A nanobody against a T9SS type A sorting domain-containing protein

A phenylalanine on one of the target's strands was the landmark of this site, which also took in strand arginines, a helix, and a loop bearing a glutamate. The target was a T9SS type A sorting domain-containing protein from the Bacteroidota/Chlorobiota group, possibly a single domain of it.

Target sequence: MTACDSQQQQDEFVSSASDTPSGFVRTDSNGAIVDDDKDDWRIAPIYGGKVRLDPPYPNPATVDFVTIPVTILEFNSIQGGLSLRARDASGNLRTLDDILDSSDPGAYIFRFSPALLARTGLIRLFIFDRLGELVSYGDLMVE

Starting nanobody: QVQLQESGGGLVQPGGSLRLSCAASGTIFSLNLAGWYRQAPGKERELVASIFRSGRANYAESVEGRFTISRDNVKNTLYLQMNSLKPEDTAMYYCRDIITDSWGQGTQVTVSS

Folding the sequences together gives this model.
């Protein structure tokens, strides 16, 4: 049989995002990785070569703000921007931050306070494009 | 937030057909992986069919060949075509965005002679 096509890889990536969180990328306040989790913050196969993420920092979240660096690698690769979301204590999917003008390649960030989640522990975050396509996911430890 | 609303349930004779719809609303409509679940009285909720944004579908053995899940990405709607209905298909049917774990309120399907 031939190798899997890119759509099957995308489906597998999407399926993995529904798994129960089990770990996270530990980072210090400067963004240096202390303990890696290779399953977190991968880019969806359909966005390969178009977007790169660095893990959130600090993780665990020990300050009011968490930063997630985003590098956009191609002109017009992200239609309408990116949205960072997570379920809050009430179970509602909440927008934590948006990157709304991402047509140009370059460095961007998500920045948010963990207080928006109103809960502690290991929390799965999702990044979607404007059309709702899953771009990435990963876990944040909120203390 | 995403809200899911099912419709299309009802009373039907054995051997009949129904088509369920699930409309999604909210600021982001994702349904990267979504599905139909059902719960009969006294039983646990079970997956009936699921579908990726790509259109690739999976079915429970009990409904394969009789039910077809589909989606319309323009209308942001998930469908379940149910053919050759049996009394055993009687249940409350729910749609779910499996990635975000969002559920609809349900629509009743009753198959009786």
């Amino acid at each position: 049989m031939t190798a899997c096509d890119s759509q099957q890889q995308q489906d597998e990536f999407v399926s993995s995002a529904s798994d129960t969180p089990s770990g996270f990328v530990r980072t210090d306040s400067n963004g240096a990785i202390v303990d890696d989790d290779k399953d977190d913050w991968r880019i969806a196969p359909i966005y390969g070569g178009k977007v790169r993420l660095d893990p959130p920092y600090p993780n665990p979240a020990t300050v009011d703000f968490v930063t997630i660096p985003v590098t956009i690698l191609e002109f017009n690769s992200i239609q309408g921007g990116l949205s960072l979301r997570a379920r809050d204590a009430s179970g509602n999917l909440r927008t934590l931050d948006d990157i709304l003008d991402s047509s140009d390649p370059g460095a961007y960030i998500f920045r948010f306070s963990p207080a928006l989640l109103a809960r502690t522990g290991l929390i799965r975050l999702f990044i979607f494009d404007r059309l709702g396509e899953l771009v990435s996911y990963g876990d944040l430890m909120v203390e | 937030q995403v809200q899911l609303q099912e419709s299309g349930g009802g009373l039907v004779q054995p051997g009949g057909s129904l088509r369920l719809s699930c409309a999604a609303s909210g600021t982001i409509f994702s349904l990267n992986l979504a599905g139909w679940y059902r719960q009969a009285p006294g039983k646990e909720r079970e997956l009936v069919a699921s579908i990726f944004r790509s259109g690739r579908a999976n079915y429970a053995e009990s409904v394969e060949g009789r039910f077809t899940i589909s989606r319309d990405n323009v209308k942001n709607t998930l469908y379940l075509q149910m053919n050759s209905l049996k009394p055993e298909d009687t249940a409350m049917y729910y749609c779910r965005d499996i990635i975000t774990d969002s559920w609809g309120q349900g629509t009743q399907v009753t198959v009786s002679s």

Nothing was measured at the bench; all structures and effects on binding were computed. Residues are numbered sequentially along each chain, not by an antibody scheme. Every replacement was made in the nanobody and judged against the running best, initially the starting design.

Step 1 changed phenylalanine 29 to tyrosine and asparagine 32 to leucine in CDR1, with phenylalanine 52 to leucine and arginine 53 to lysine in CDR2. Predicted affinity fell sharply. Asn32 and Arg53 had hydrogen-bonded to the backbone of the target loop spanning Leu131 to Leu134, which Phe29 only grazed, and Phe52 had rested on the target helix. The variant could not be placed reliably, and no single replacement could be blamed.

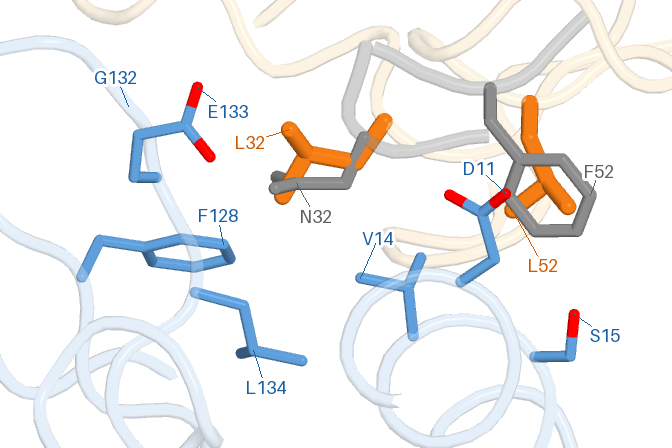
Asparagine 32 to leucine and phenylalanine 52 to leucine, with old side chains gray, new ones orange, and target residues including Asp11, Val14 and Glu133 blue. In every panel, a dashed line is a polar contact in that particular model; a bond that most other predictions lack is treated as absent in the text.

Step 2 changed phenylalanine 52 to leucine alone, and predicted binding was essentially unchanged. Phenylalanine had lain against target Asp11, Val14 and Ser15. Leucine kept Asp11 and Val14, while binder Asn32 lost touch with Val14. A smaller hydrophobic side chain apparently covered this part of the helix about as well as a ring.

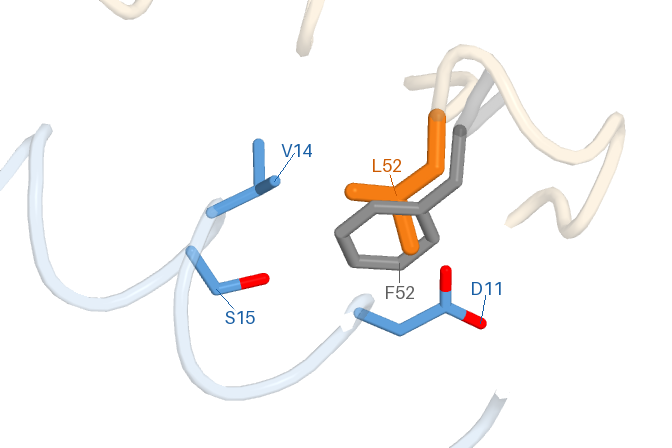
Phenylalanine 52 to leucine, beside target Asp11, Val14 and Ser15.

Step 3, arginine 53 to glycine, was expected to reduce affinity. Arginine had formed a salt bridge with target Glu133 and a hydrogen bond to the backbone of target Leu131. Glycine made no lasting contact, and binder Ser30 came off target Phe128. Losing the charged side chain probably loosened the hold on the loop.

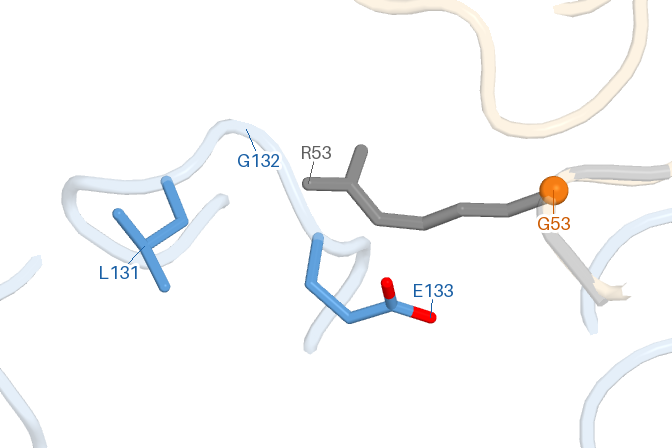
Arginine 53 to glycine, beside target Leu131, Gly132 and Glu133.

In step 4, asparagine 32 to serine, predicted affinity fell. Asparagine had touched target Val14, Glu133 and Leu134 and hydrogen-bonded to the backbone of Gly132 and Leu134. Serine, perhaps too short to span the helix and loop fully, kept only the Val14 contact and the Gly132 bond. Binder Arg53 also lost its salt bridge, and binder Phe52 left target Ser15.

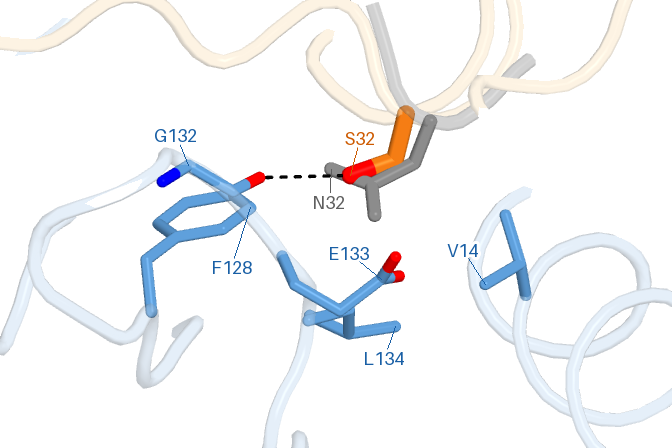
Asparagine 32 to serine, near target Val14, Gly132, Glu133 and Leu134.

Step 5 changed threonine 100 to arginine in CDR3, leaving the nanobody much less likely to bind, by the model. Threonine had sat against target Leu93, with its backbone hydrogen-bonded to target Arg87. No dependable complex emerged for the variant. A long, positive side chain may be unwelcome near target Arg85 and Arg87.

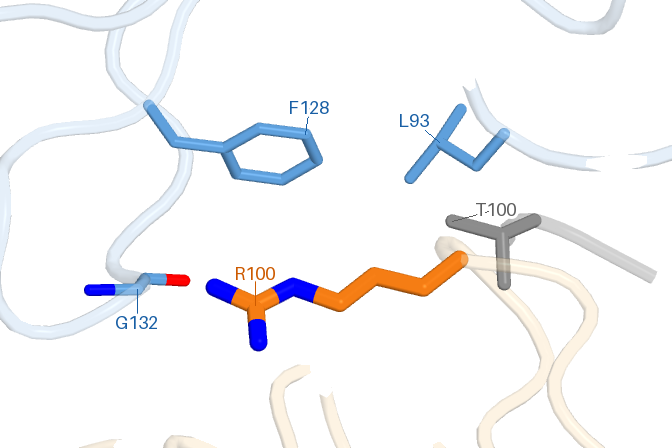
Threonine 100 to arginine, with target Leu93, Phe128 and Gly132.

Step 6, phenylalanine 29 to tryptophan, left predicted affinity about level. Phenylalanine had brushed target Leu131 and Gly132, and tryptophan brushed only Leu131. Neither ring was much engaged in this pose, which may explain the tolerance.

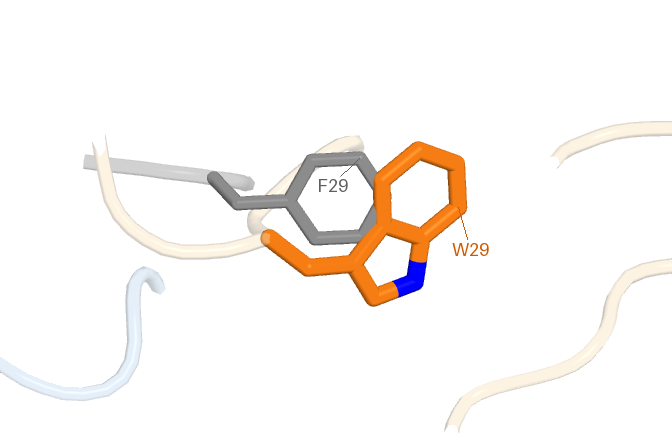
Phenylalanine 29 to tryptophan, with no target residue near enough to draw.

Step 7 combined asparagine 32 to tyrosine, arginine 53 to lysine, threonine 100 to tryptophan and aspartate 101 to glutamine. Predicted binding was greatly reduced. Asn32 and Arg53 had held the target loop, while the backbones of Thr100 and Asp101 had bonded to target Arg87. The new rings may have crowded the interface, but with no trustworthy structure the cause stayed open.

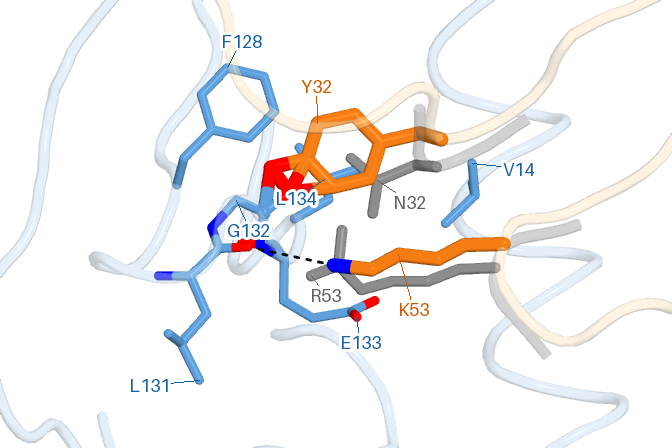
Asparagine 32 to tyrosine and arginine 53 to lysine, near target Val14, Phe128 and Leu131 to Leu134.

With arginine 53 to isoleucine in step 8, predicted affinity fell. Isoleucine only skimmed target Glu133, giving up the salt bridge and the hydrogen bond to target Leu131. Together with the glycine result, this suggested that hydrophobic bulk could not substitute for arginine's reach and charge.

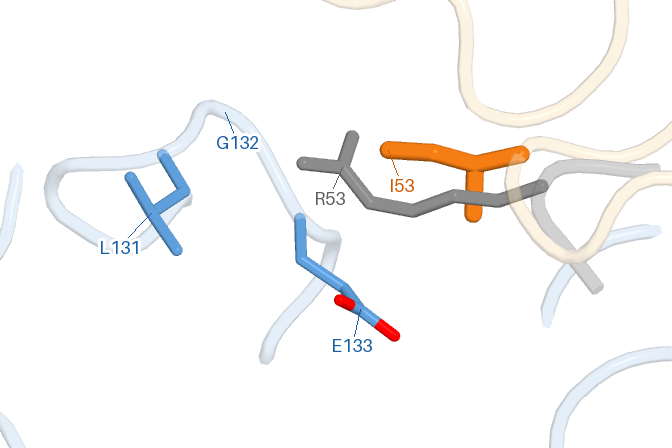
Arginine 53 to isoleucine, beside target Leu131, Gly132 and Glu133.

Step 9, phenylalanine 52 to lysine, was expected to reduce affinity severely. The ring's contacts with target Asp11, Val14 and Ser15 gave way to no convincing bound arrangement. Although Asp11 might seem to invite a positive charge, the tolerance of leucine suggested that nonpolar cover over Val14 mattered more.

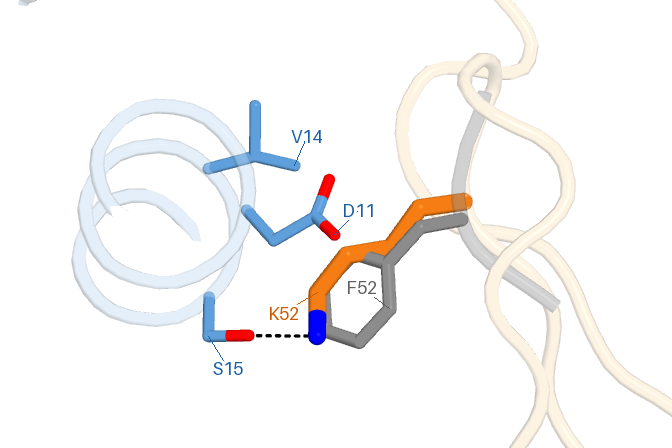
Phenylalanine 52 to lysine, beside target Asp11, Val14 and Ser15.

Step 10 changed isoleucine 99 to leucine in CDR3, and predicted affinity rose. Isoleucine had touched target Val14, Ala17, Ser18 and Phe126. Leucine kept Ala17 and Phe126 and traded the others for Phe128 and Leu134. Branching farther from the backbone probably suited this hydrophobic patch between helix and strand. Binder Asn32 no longer lay against target Glu133 and Leu134, nor binder Phe52 against target Ser15. Leu99 was carried forward in the new running best.

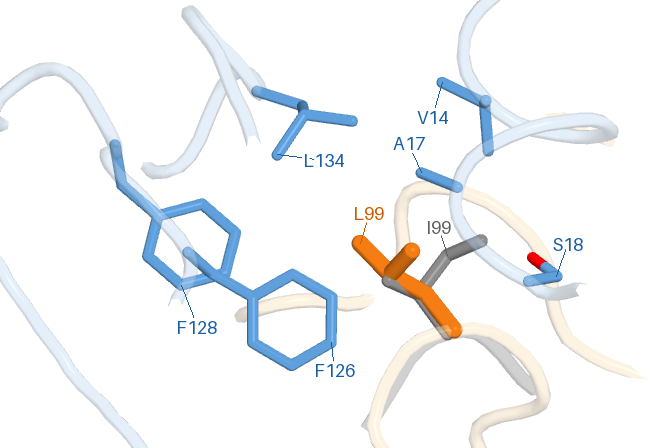
Isoleucine 99 to leucine, among target Val14, Ala17, Ser18, Phe126, Phe128 and Leu134.

Step 11 brought serine 30 to aspartate, asparagine 32 to leucine, leucine 33 to phenylalanine and phenylalanine 52 to serine. By the model, this variant was far less likely to bind. Ser30 and Leu33 had made only glancing contacts, whereas Asn32 had bonded to the target loop and Phe52 had covered target Asp11 and Val14. The variant's placement was uncertain. Losing hydrophobic bulk at position 52 was one plausible contributor.

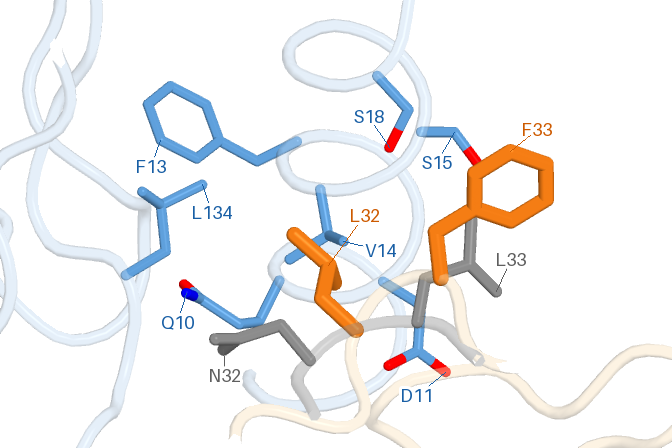
Asparagine 32 to leucine and leucine 33 to phenylalanine, laid onto the earlier design's pose near target Val14, Ser15, Ser18 and Leu134.

Step 12 changed asparagine 32 to leucine alone, and predicted binding was reduced. Leucine met target Phe128 instead of Val14, and the hydrogen bonds to target Gly132 and Leu134 vanished. Binder Leu33 and Phe52 gained contact with target Ser15, but binder Arg53 stopped lying against target Glu133, Leu99 left target Leu134, and Asp101 lost its backbone bond to target Arg87. The new contacts seemingly did not repay these losses.

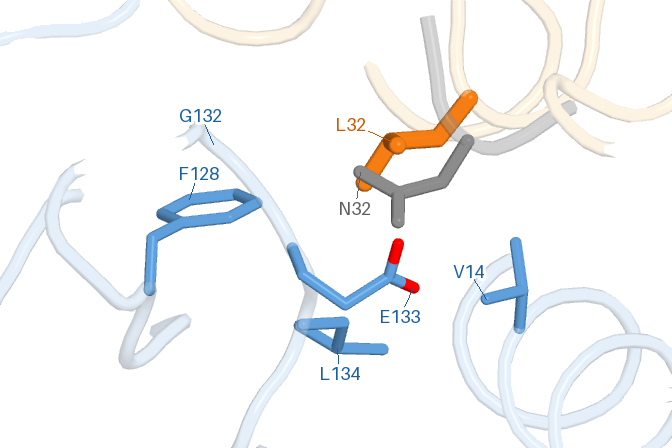
Asparagine 32 to leucine, near target Val14, Phe128 and Gly132 to Leu134.

Step 13 combined phenylalanine 29 to lysine, phenylalanine 52 to arginine, arginine 53 to leucine and threonine 100 to tryptophan. Predicted affinity fell steeply, and the model found no credible complex. The replacements removed the ring over target Val14, the partner of target Glu133 and the small side chain beside target Leu93. Any of these, or the new charge at binder position 29, could have contributed.

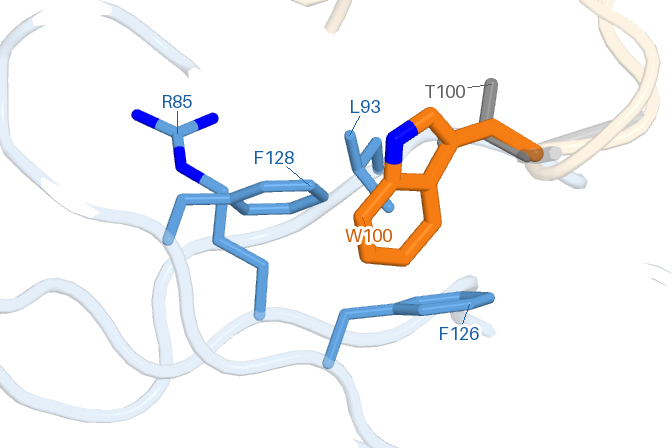
Threonine 100 to tryptophan, laid onto the earlier design's pose near target Arg85, Leu93, Phe126 and Phe128.

Step 14, serine 54 to leucine in CDR2, made binding less likely, by the model. Both side chains touched target Gln7, but only serine hydrogen-bonded to target Asp11. That bond appeared to matter, since a new salt bridge between binder Asp101 and target Arg87 did not compensate.

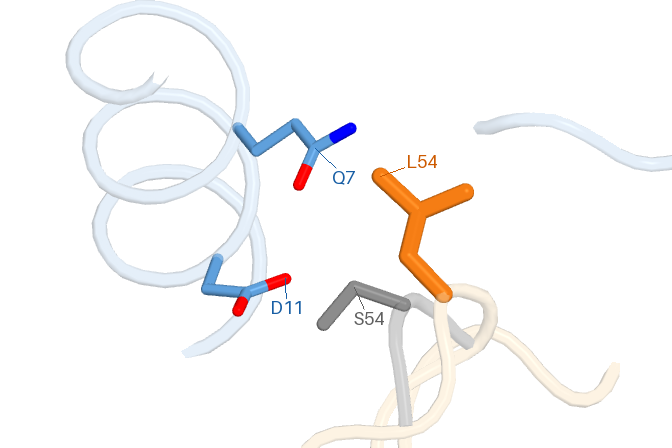
Serine 54 to leucine, beside target Gln7 and Asp11.

Step 15 changed threonine 27 to proline, asparagine 32 to leucine and alanine 34 to methionine in CDR1, with serine 102 to valine in CDR3. The set was expected to enhance affinity, and all four entered the running best. Leu32 gave up asparagine's hydrogen bonds but nestled against target Val14, Glu133 and Leu134. Pro27, Met34 and Val102 made no persistent target contact, where Thr27 and Ser102 had grazed target Arg85 and Arg87, respectively.

Elsewhere, binder Phe29 settled onto target Arg85 and Phe128, and binder Gln1 bonded to the backbone of target Leu93, while Arg53 lost close packing with target Glu133 and Leu99 with target Leu134. Because Leu32 alone had lowered predicted affinity, its companions may have reshaped the binder's loops, but none could be credited individually.

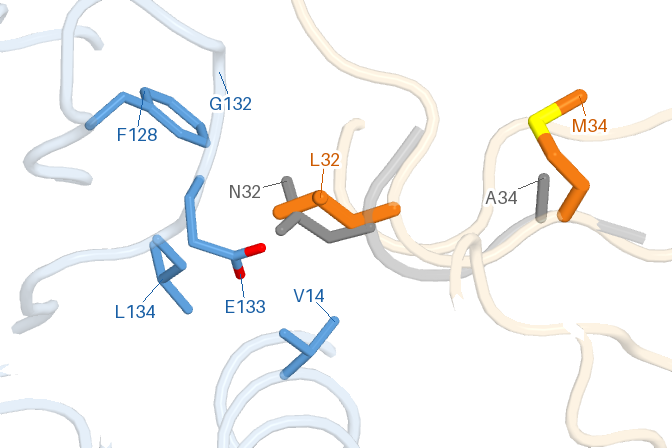
Asparagine 32 to leucine and alanine 34 to methionine, near target Val14, Phe128 and Gly132 to Leu134.

In step 16, leucine 99 to alanine, predicted binding was greatly reduced. Leucine had linked target Ala17 and Ser18 on the helix with Phe126 and Phe128 on the strand. The alanine variant had no well-defined placement, probably because a methyl group could not fill that space.

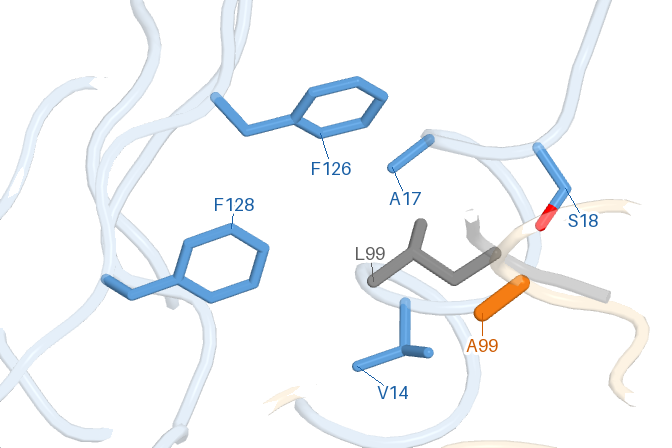
Leucine 99 to alanine, among target Val14, Ala17, Ser18, Phe126 and Phe128.

Step 17 changed phenylalanine 29 to glutamate, and predicted affinity fell a long way. The ring had by now been resting on target Arg85, Phe128 and Gly132. Glutamate made only a salt bridge with Arg85, while binder Ser30 moved against Phe128. The charge pair was apparently a poor exchange for a broad aromatic surface.

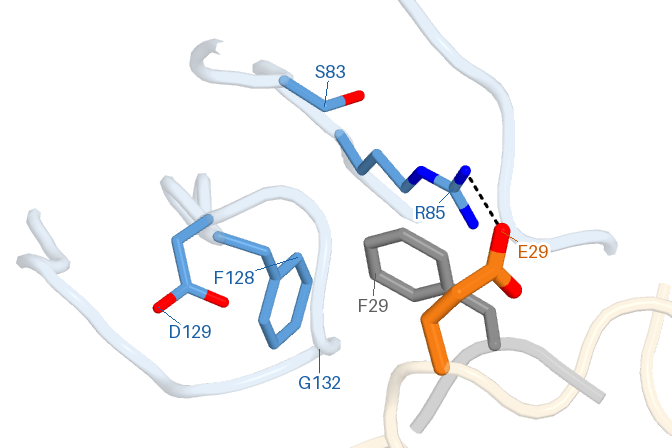
Phenylalanine 29 to glutamate, near target Ser83, Arg85, Phe128, Asp129 and Gly132.

The overall best was the design from step 15, carrying Pro27, Leu32, Met34, Leu99 and Val102. Its predicted binding was greatly improved over the start, although confidence in the modelled interface was only moderate.

Final nanobody: QVQLQESGGGLVQPGGSLRLSCAASGPIFSLLLMGWYRQAPGKERELVASIFRSGRANYAESVEGRFTISRDNVKNTLYLQMNSLKPEDTAMYYCRDILTDVWGQGTQVTVSS

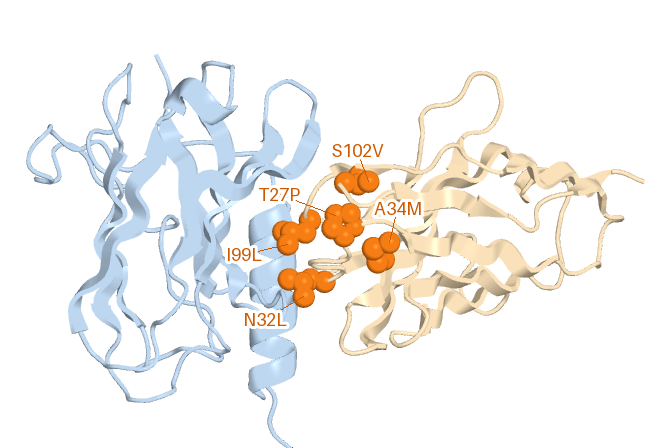
The whole final complex, with the target pale blue, the binder pale orange and side chains that differ from the start as orange spheres.

The predictions favored a hydrophobic centre built around target Phe128 and Val14. On the binder, that meant leucine at 99 between helix and strand, an aromatic ring at 29, and phenylalanine or leucine at 52 over the helix. Position 32 suited a hydrogen-bonding asparagine, with leucine favored only in the company of Pro27, Met34 and Val102. Around that centre, the predictions favored arginine at 53 for target Glu133, serine at 54 for target Asp11, and threonine at 100 beside target Leu93, with binder Asp101 pairing with target Arg87. They disfavored glutamate at 29, serine at 32, positive charge at 52 or 100, shrinking 99, and stripping the polar side chain from 53 or 54.